Student: The target is a YdhG-like domain-containing protein from the Bacteroidota/Chlorobiota group: MDAVEAYILDLEEPQRSILEYLHQLLLSHPEVTCQIRYKIPFYSRKKWVCYTNPREGGIELAFIQGAELSNEQGLLQARGRKMVTGVVFQSVGDIPEAALLEVIQEALLLDEVAPYNGPKRKKRKR

The starting nanobody is: EVQLVESGGGLVQAGDSLRLSCTASGRTLSIYAIAWFRQAPGKEREFVSVIYKLRGDTDYADSVRGRFSISADSAKNTVYLQMNSLKPEDTAVYYCAVNVRPSLRPVLSPSDYQHWGQGTQVTVSS

Here is the predicted structure of the unmutated complex.
Amino acid sequence: MDAVEAYILDLEEPQRSILEYLHQLLLSHPEVTCQIRYKIPFYSRKKWVCYTNPREGGIELAFIQGAELSNEQGLLQARGRKMVTGVVFQSVGDIPEAALLEVIQEALLLDEVAPYNGPKRKKRKR
Amino acid sequence: EVQLVESGGGLVQAGDSLRLSCTASGRTLSIYAIAWFRQAPGKEREFVSVIYKLRGDTDYADSVRGRFSISADSAKNTVYLQMNSLKPEDTAVYYCAVNVRPSLRPVLSPSDYQHWGQGTQVTVSS
């Protein structure tokens, strides 16, 4: 069992079920990987794309370049952060599957085309 | 791009037991659920059992509940279907399938599955 799976299974409900779904949805996309950073799951393809974090009894899915996403679905909030935006799910029933998929797909497109502006998903250059 | 290989089929007598195996390879981190389906001659493919990879929850078709048991060995990327108290009505080609696109609803339909094995024949004689 890898470190991310162990992290998820150690959560209590409803957080475990929310994160299990989000984790598998993100990994359903080609070349997306996950690792524990700063004690929470981070998701990468070319660069860091998003992370998941327990928040307010639920799970926040937060996009590192979130301010550059369209937010046409109205899901994302900055919550005082300059670039990061996210959404907090309090239960699996709150998850708007189609809208969430659109946000994830936009974030991955941004990852492909946006210039590098932080550490690469694996390591920083020396 | 998950590949699946089933094994363990054969000819047995009514009342016997048989264990099927399904081994996954390729991008196995994307697997959300693994299921068994079966197809008897002249019938449509029907759901038999499912296991959800991370949380380990299981479900069964009513016709096999209490007789069949699904389990997983994550170290070997292998799922087993233990079939006890076999009946002639269990005669079918058994298919292993994986879901790599998670859903908030139970994934009990063939259309919920993206990758399929070649099938293994189970024949139960009286």

Tutor: All structures and outcomes here are computed, with each effect coming from a comparison of predicted interfaces rather than a measurement.

Student: Numbering each chain sequentially, binder Leu54 rests against target Glu5, Ile8, Leu9 and Glu20, and binder Arg55 forms a salt bridge with Glu20. Would leucine 54 to phenylalanine with arginine 55 to glutamate give a better binder?

Tutor: No, a far worse one is predicted, with no reliable pose. Glu55 may repel target Glu20, though either edit could be responsible.

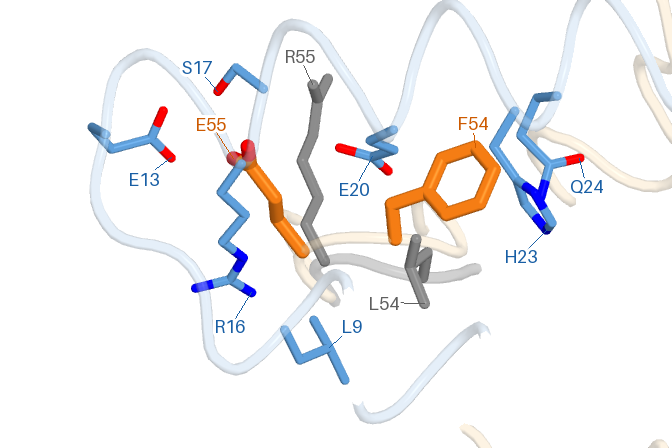
Leucine 54 to phenylalanine and arginine 55 to glutamate, overlaid on the earlier pose near target Leu9 and Glu20, with old side chains gray, new ones orange and target residues blue. Here and below, any dashes link polar atoms that lie close in one sampled model; the description keeps to bonds found in a majority of the models.

Student: Does leucine 54 to isoleucine alone, at that same patch, gain or lose affinity?

Tutor: It loses a great deal of predicted affinity, and its placement is uncertain. The side chains differ only in branching, so the contacts offer little explanation.

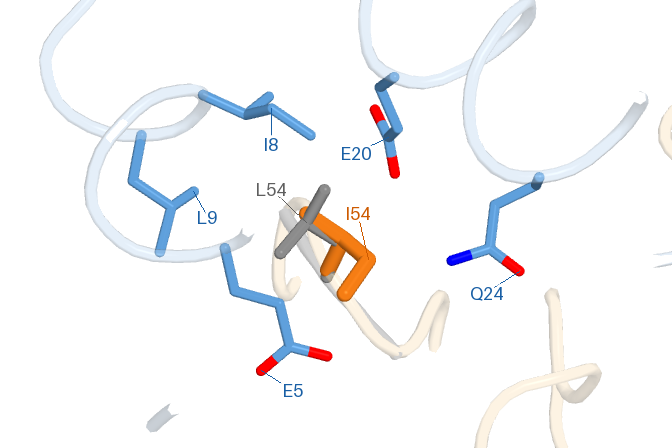
Leucine 54 to isoleucine, overlaid on the earlier pose near target Glu5, Ile8, Leu9 and Glu20.

Student: Binder Leu29, in CDR1, grazes target Asp2, Gln24 and Leu27. Is leucine 29 to arginine expected to keep, gain or lose binding?

Tutor: It is likely to gain, and becomes the current lead. Arg29 keeps those light contacts and brushes target Cys34. Its positive charge may suit Asp2, although no salt bridge appears in this design.

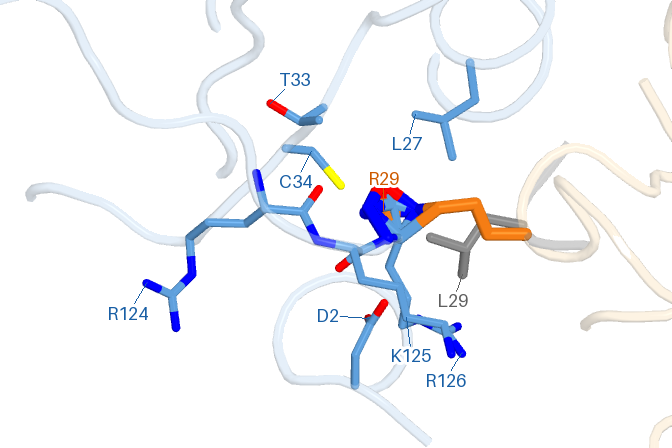
Leucine 29 to arginine beside target Asp2, Leu27 and Cys34.

Student: Binder Ile31 just reaches target Gln24. What does isoleucine 31 to leucine do, together with leucine 54 to phenylalanine at the Ile8 and Leu9 patch?

Tutor: The pair severely impairs predicted binding. Leu31 still skims Gln24, while Phe54 keeps leucine's partners, adds target His23 and Gln24, and makes a backbone hydrogen bond with Arg16. The ring may fit awkwardly, but the contacts do not explain the loss.

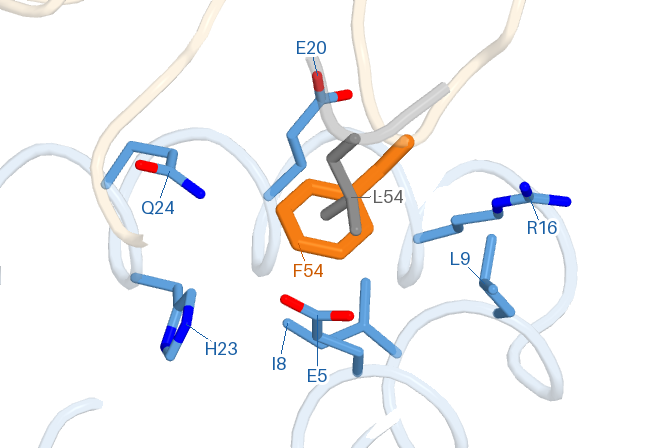
Leucine 54 to phenylalanine among target Ile8, Leu9, Arg16 and His23.

Student: Binder Ser30 lightly touches target Gln24 and Leu27. Which way does binding move with serine 30 to alanine plus leucine 54 to isoleucine?

Tutor: Upward, by prediction, and both edits enter the current lead. Ala30 settles against target Leu27, plausibly a good nonpolar match, and Ile54 adds Gln24 to leucine's contacts. Since isoleucine fared badly without Arg29 and Ala30, its effect seems to depend on context.

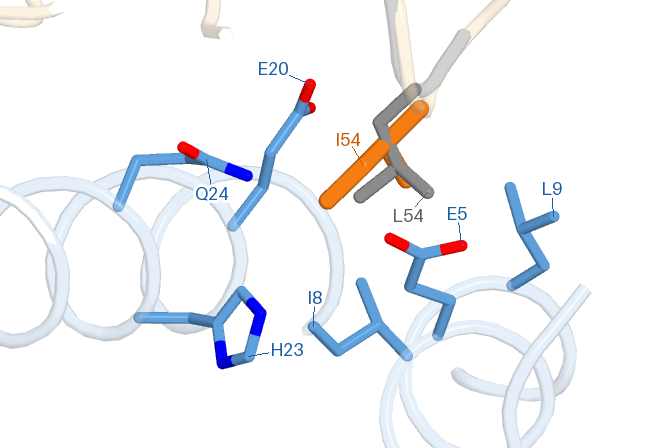
Leucine 54 to isoleucine among target Ile8, Leu9, Glu20 and Gln24.

Student: Binder Ser103, in CDR3, sits at the fringe of target Tyr21 and Glu97. Would serine 103 to histidine give a better binder?

Tutor: No, an equivalent one is predicted, so serine stays. His103 is just as peripheral, which probably explains why it is tolerated. Binder Leu104 gains a backbone hydrogen bond with Glu97, without clear benefit.

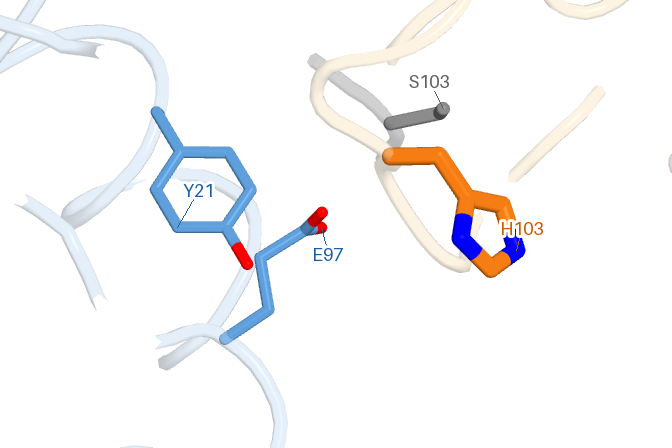
Serine 103 to histidine beside target Tyr21 and Glu97.

Student: Binder Val100 brushes target Ser28, and binder Pro102 nestles against Tyr21, Gln24 and Leu25. Does valine 100 to threonine with proline 102 to lysine gain or lose affinity?

Tutor: Predicted affinity falls sharply, and no dependable pose emerges. A flexible, charged lysine may suit that largely nonpolar spot poorly, but the edits cannot be separated.

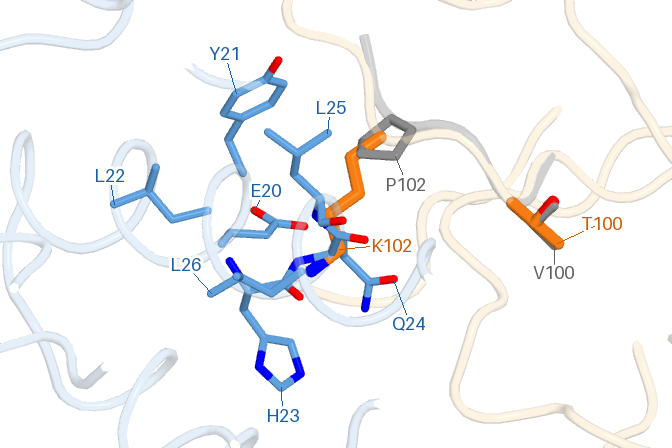
Valine 100 to threonine and proline 102 to lysine, overlaid on the earlier pose near target Tyr21, Gln24 and Leu25.

Student: Binder Ile34 has no consistent target contact. Should isoleucine 34 to methionine keep, gain or lose binding?

Tutor: It is likely to keep it, and isoleucine stays. Met34 also makes no lasting contact, presumably why it matters little, though the backbone bond between binder Leu104 and target Glu97 reappears.

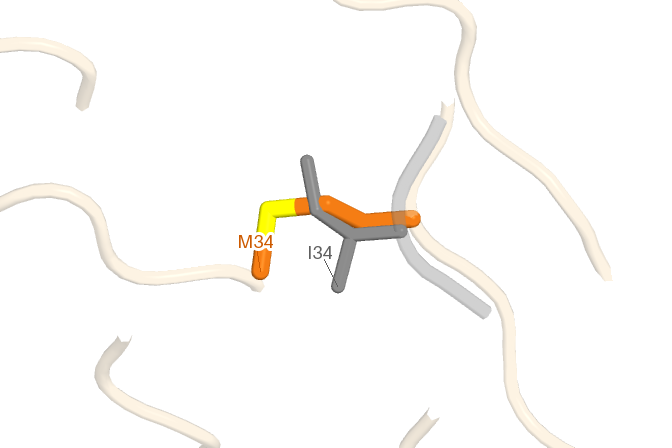
Isoleucine 34 to methionine, with no target residue close enough to draw.

Student: In the current lead, binder Arg29 forms a salt bridge with target Asp2, and Pro102 meets Tyr21, Gln24 and Leu25. What does arginine 29 to threonine with proline 102 to methionine do?

Tutor: It greatly impairs modelled binding. Thr29 loses the bridge, and Met102 trades target Leu25 for Glu20. Binder Ile54 and Leu104 also lose some packing, suggesting a disturbance across the interface.

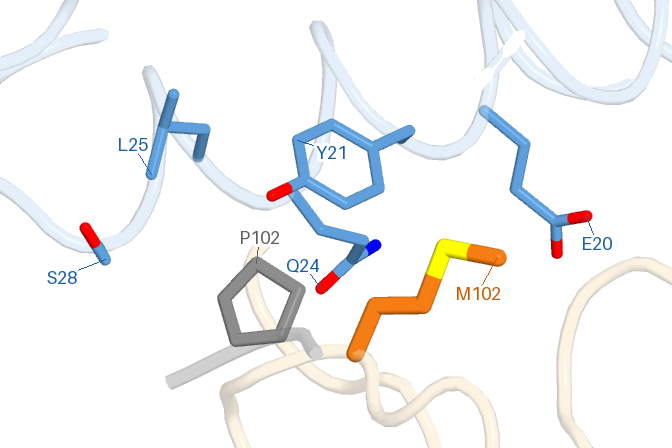
Proline 102 to methionine near target Glu20, Tyr21, Gln24 and Leu25.

Student: Binder Leu104 lies against target Tyr21, Val92 and Glu97, while Val100 grazes Ser28. Which way does binding move with valine 100 to isoleucine and leucine 104 to glutamate?

Tutor: Steeply downward, in the prediction. Ile100 remains marginal, while Glu104 gives up leucine's packing and puts a negative charge near target Glu97. That is the likelier cause, though it is not isolated.

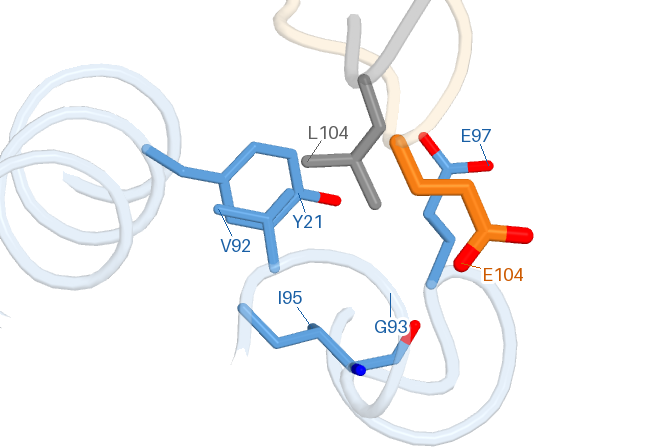
Leucine 104 to glutamate near target Tyr21, Val92 and Glu97.

Student: At those same sites, would valine 100 to proline with leucine 104 to isoleucine give a better binder?

Tutor: No, a much worse one is expected. Pro100 makes only faint contact, Ile104 merely skims target Tyr21 and Val92, and binder Arg55 loses its bridge to Glu20. Leucine's shape may matter, or the new proline may distort the loop.

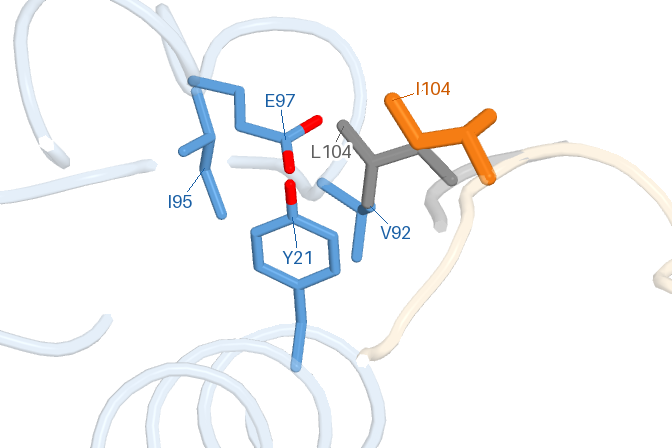
Leucine 104 to isoleucine near target Tyr21, Val92 and Glu97.

Student: Binder Ile54 contacts target Glu5, Ile8, Leu9, Glu20 and Gln24, and Pro102 sits on Tyr21, Gln24 and Leu25. Does isoleucine 54 to histidine with proline 102 to methionine gain or lose affinity?

Tutor: It loses heavily in predicted affinity, with no trustworthy pose. A polar ring may suit target Ile8 and Leu9 poorly, and replacing proline could loosen CDR3.

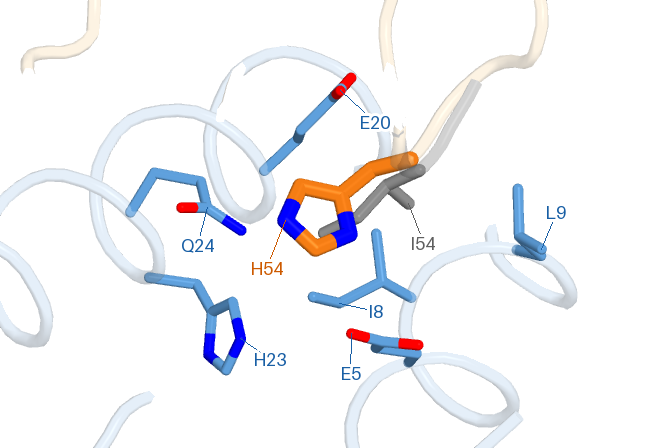
Isoleucine 54 to histidine, overlaid on the earlier pose near target Ile8, Leu9 and Glu20.

Student: Binder Lys53, in CDR2, forms a salt bridge with target Glu5. Is lysine 53 to glutamate expected to keep, gain or lose binding?

Tutor: It is likely to lose a great deal, and no convincing pose remains. This lone edit reverses the charge, probably turning attraction to Glu5 into repulsion.

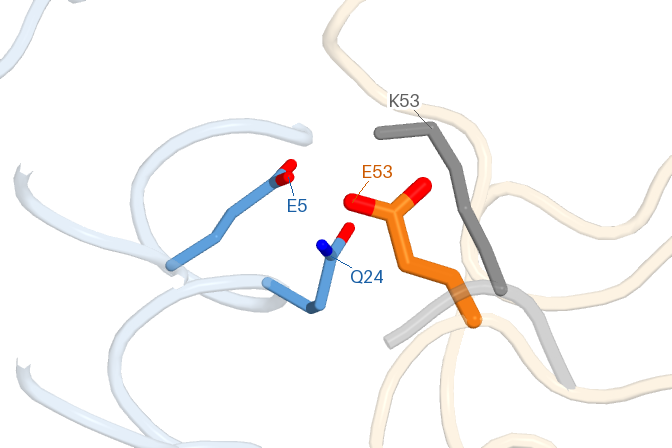
Lysine 53 to glutamate, overlaid on the earlier pose near target Glu5 and Gln24.

Student: Binder Tyr32 leans on target Gln24, and Ile54 covers Ile8, Leu9 and their neighbors. What does tyrosine 32 to valine with isoleucine 54 to valine do?

Tutor: It badly impairs predicted binding and leaves the pose unresolved. Both side chains shrink, so either or both may fall short of the target.

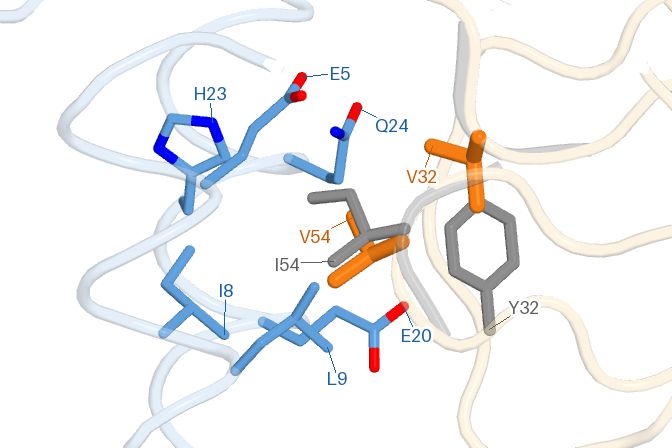
Tyrosine 32 to valine and isoleucine 54 to valine, overlaid on the earlier pose near target Ile8, Leu9 and Gln24.

Student: Binder Ala30 rests on target Leu27. Which way does binding move with alanine 30 to valine?

Tutor: Far downward, by prediction. Val30 still meets Leu27, so the contacts give no clear reason. Perhaps a branched side chain crowds a space that accommodates serine or alanine.

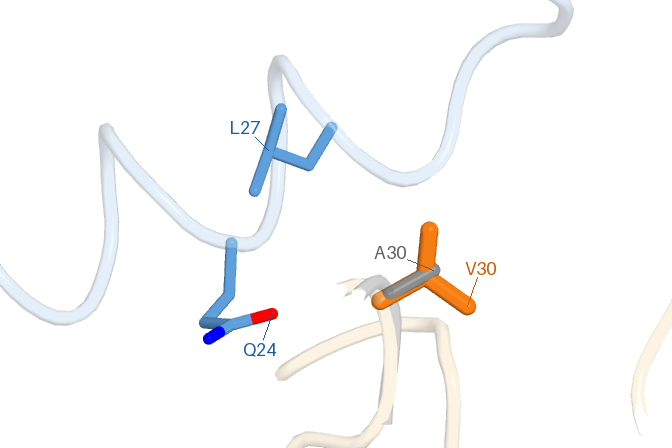
Alanine 30 to valine beside target Gln24 and Leu27.

Student: Returning to binder Lys53 and its bridge to target Glu5, would lysine 53 to arginine give a better binder?

Tutor: Yes, a better one is predicted, and it becomes the current lead. Arg53 keeps the bridge and hydrogen-bonds to target Gln24, which also gains a backbone hydrogen bond with binder Ala30. Arginine's broad charged tip probably lets it serve both partners.

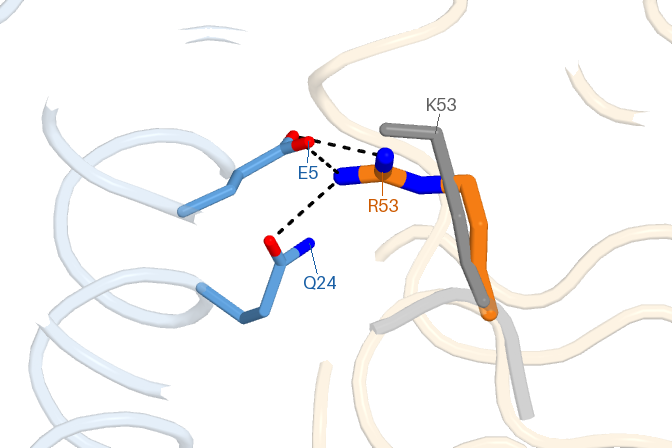
Lysine 53 to arginine beside target Glu5 and Gln24.

Student: Binder Arg27 hydrogen-bonds to the backbone of target Leu27, His29 and Val32, and Arg55 pairs with Glu20. Does arginine 27 to asparagine with arginine 55 to tyrosine gain or lose affinity?

Tutor: It loses much of its predicted affinity and adopts a different pose. Asn27 grazes target Ser17, Glu20 and Val92, while Tyr55 hydrogen-bonds to His29 and Gln105. One or both arginines probably help set the binder's orientation.

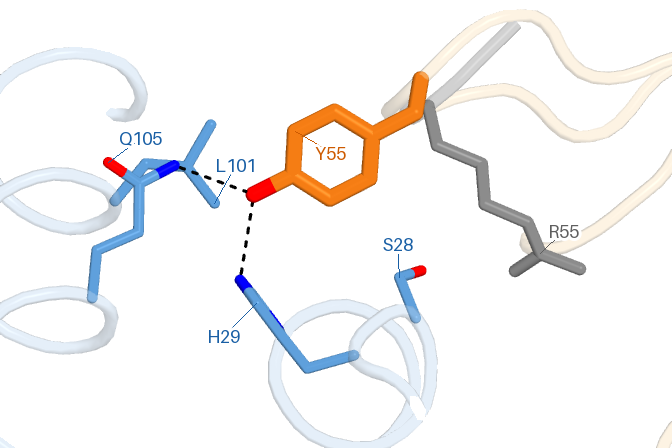
Arginine 55 to tyrosine near target His29 and Gln105, with the old binder overlaid on the new pose.

Student: Which design is best overall?

Tutor: The one carrying Arg29, Ala30, Arg53 and Ile54, which has a confidently modelled interface and is predicted to bind far better than the start: EVQLVESGGGLVQAGDSLRLSCTASGRTRAIYAIAWFRQAPGKEREFVSVIYRIRGDTDYADSVRGRFSISADSAKNTVYLQMNSLKPEDTAVYYCAVNVRPSLRPVLSPSDYQHWGQGTQVTVSS

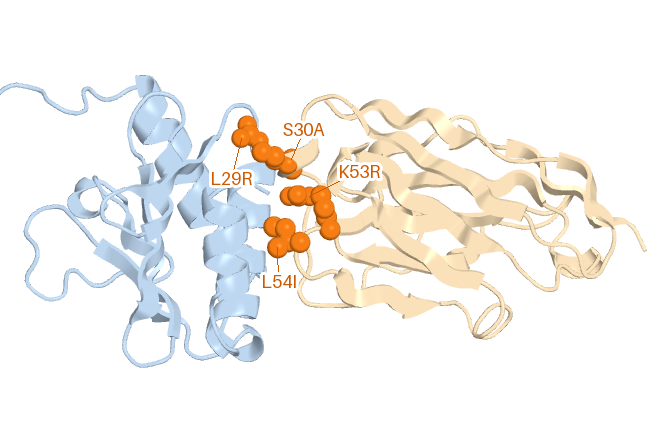
The final complex, with the target pale blue, the binder pale orange and side chains that differ from the start as orange spheres.

Student: What does this target want from a binder?

Tutor: The predictions favor positive side chains facing its acidic residues: binder Arg53 at target Glu5, Arg55 at Glu20 and Arg29 near Asp2. They also favor keeping binder Arg27 to hydrogen-bond with the target's backbone.

For packing, they favor a small residue at binder position 30, Tyr32 against target Gln24, and leucine or, alongside Arg29 and Ala30, isoleucine at 54 by target Leu9. In CDR3, they favor Pro102 against target Tyr21 and Leu25, and Leu104 against Tyr21, Val92 and Ile95. Binder positions 34 and 103 each tolerate a substitution.

The clearest things to avoid are glutamate at binder position 53 and valine at 30. Glutamate at 55 or 104, rings at 54 and replacing Pro102 also look unfavorable, though that evidence comes only from paired edits.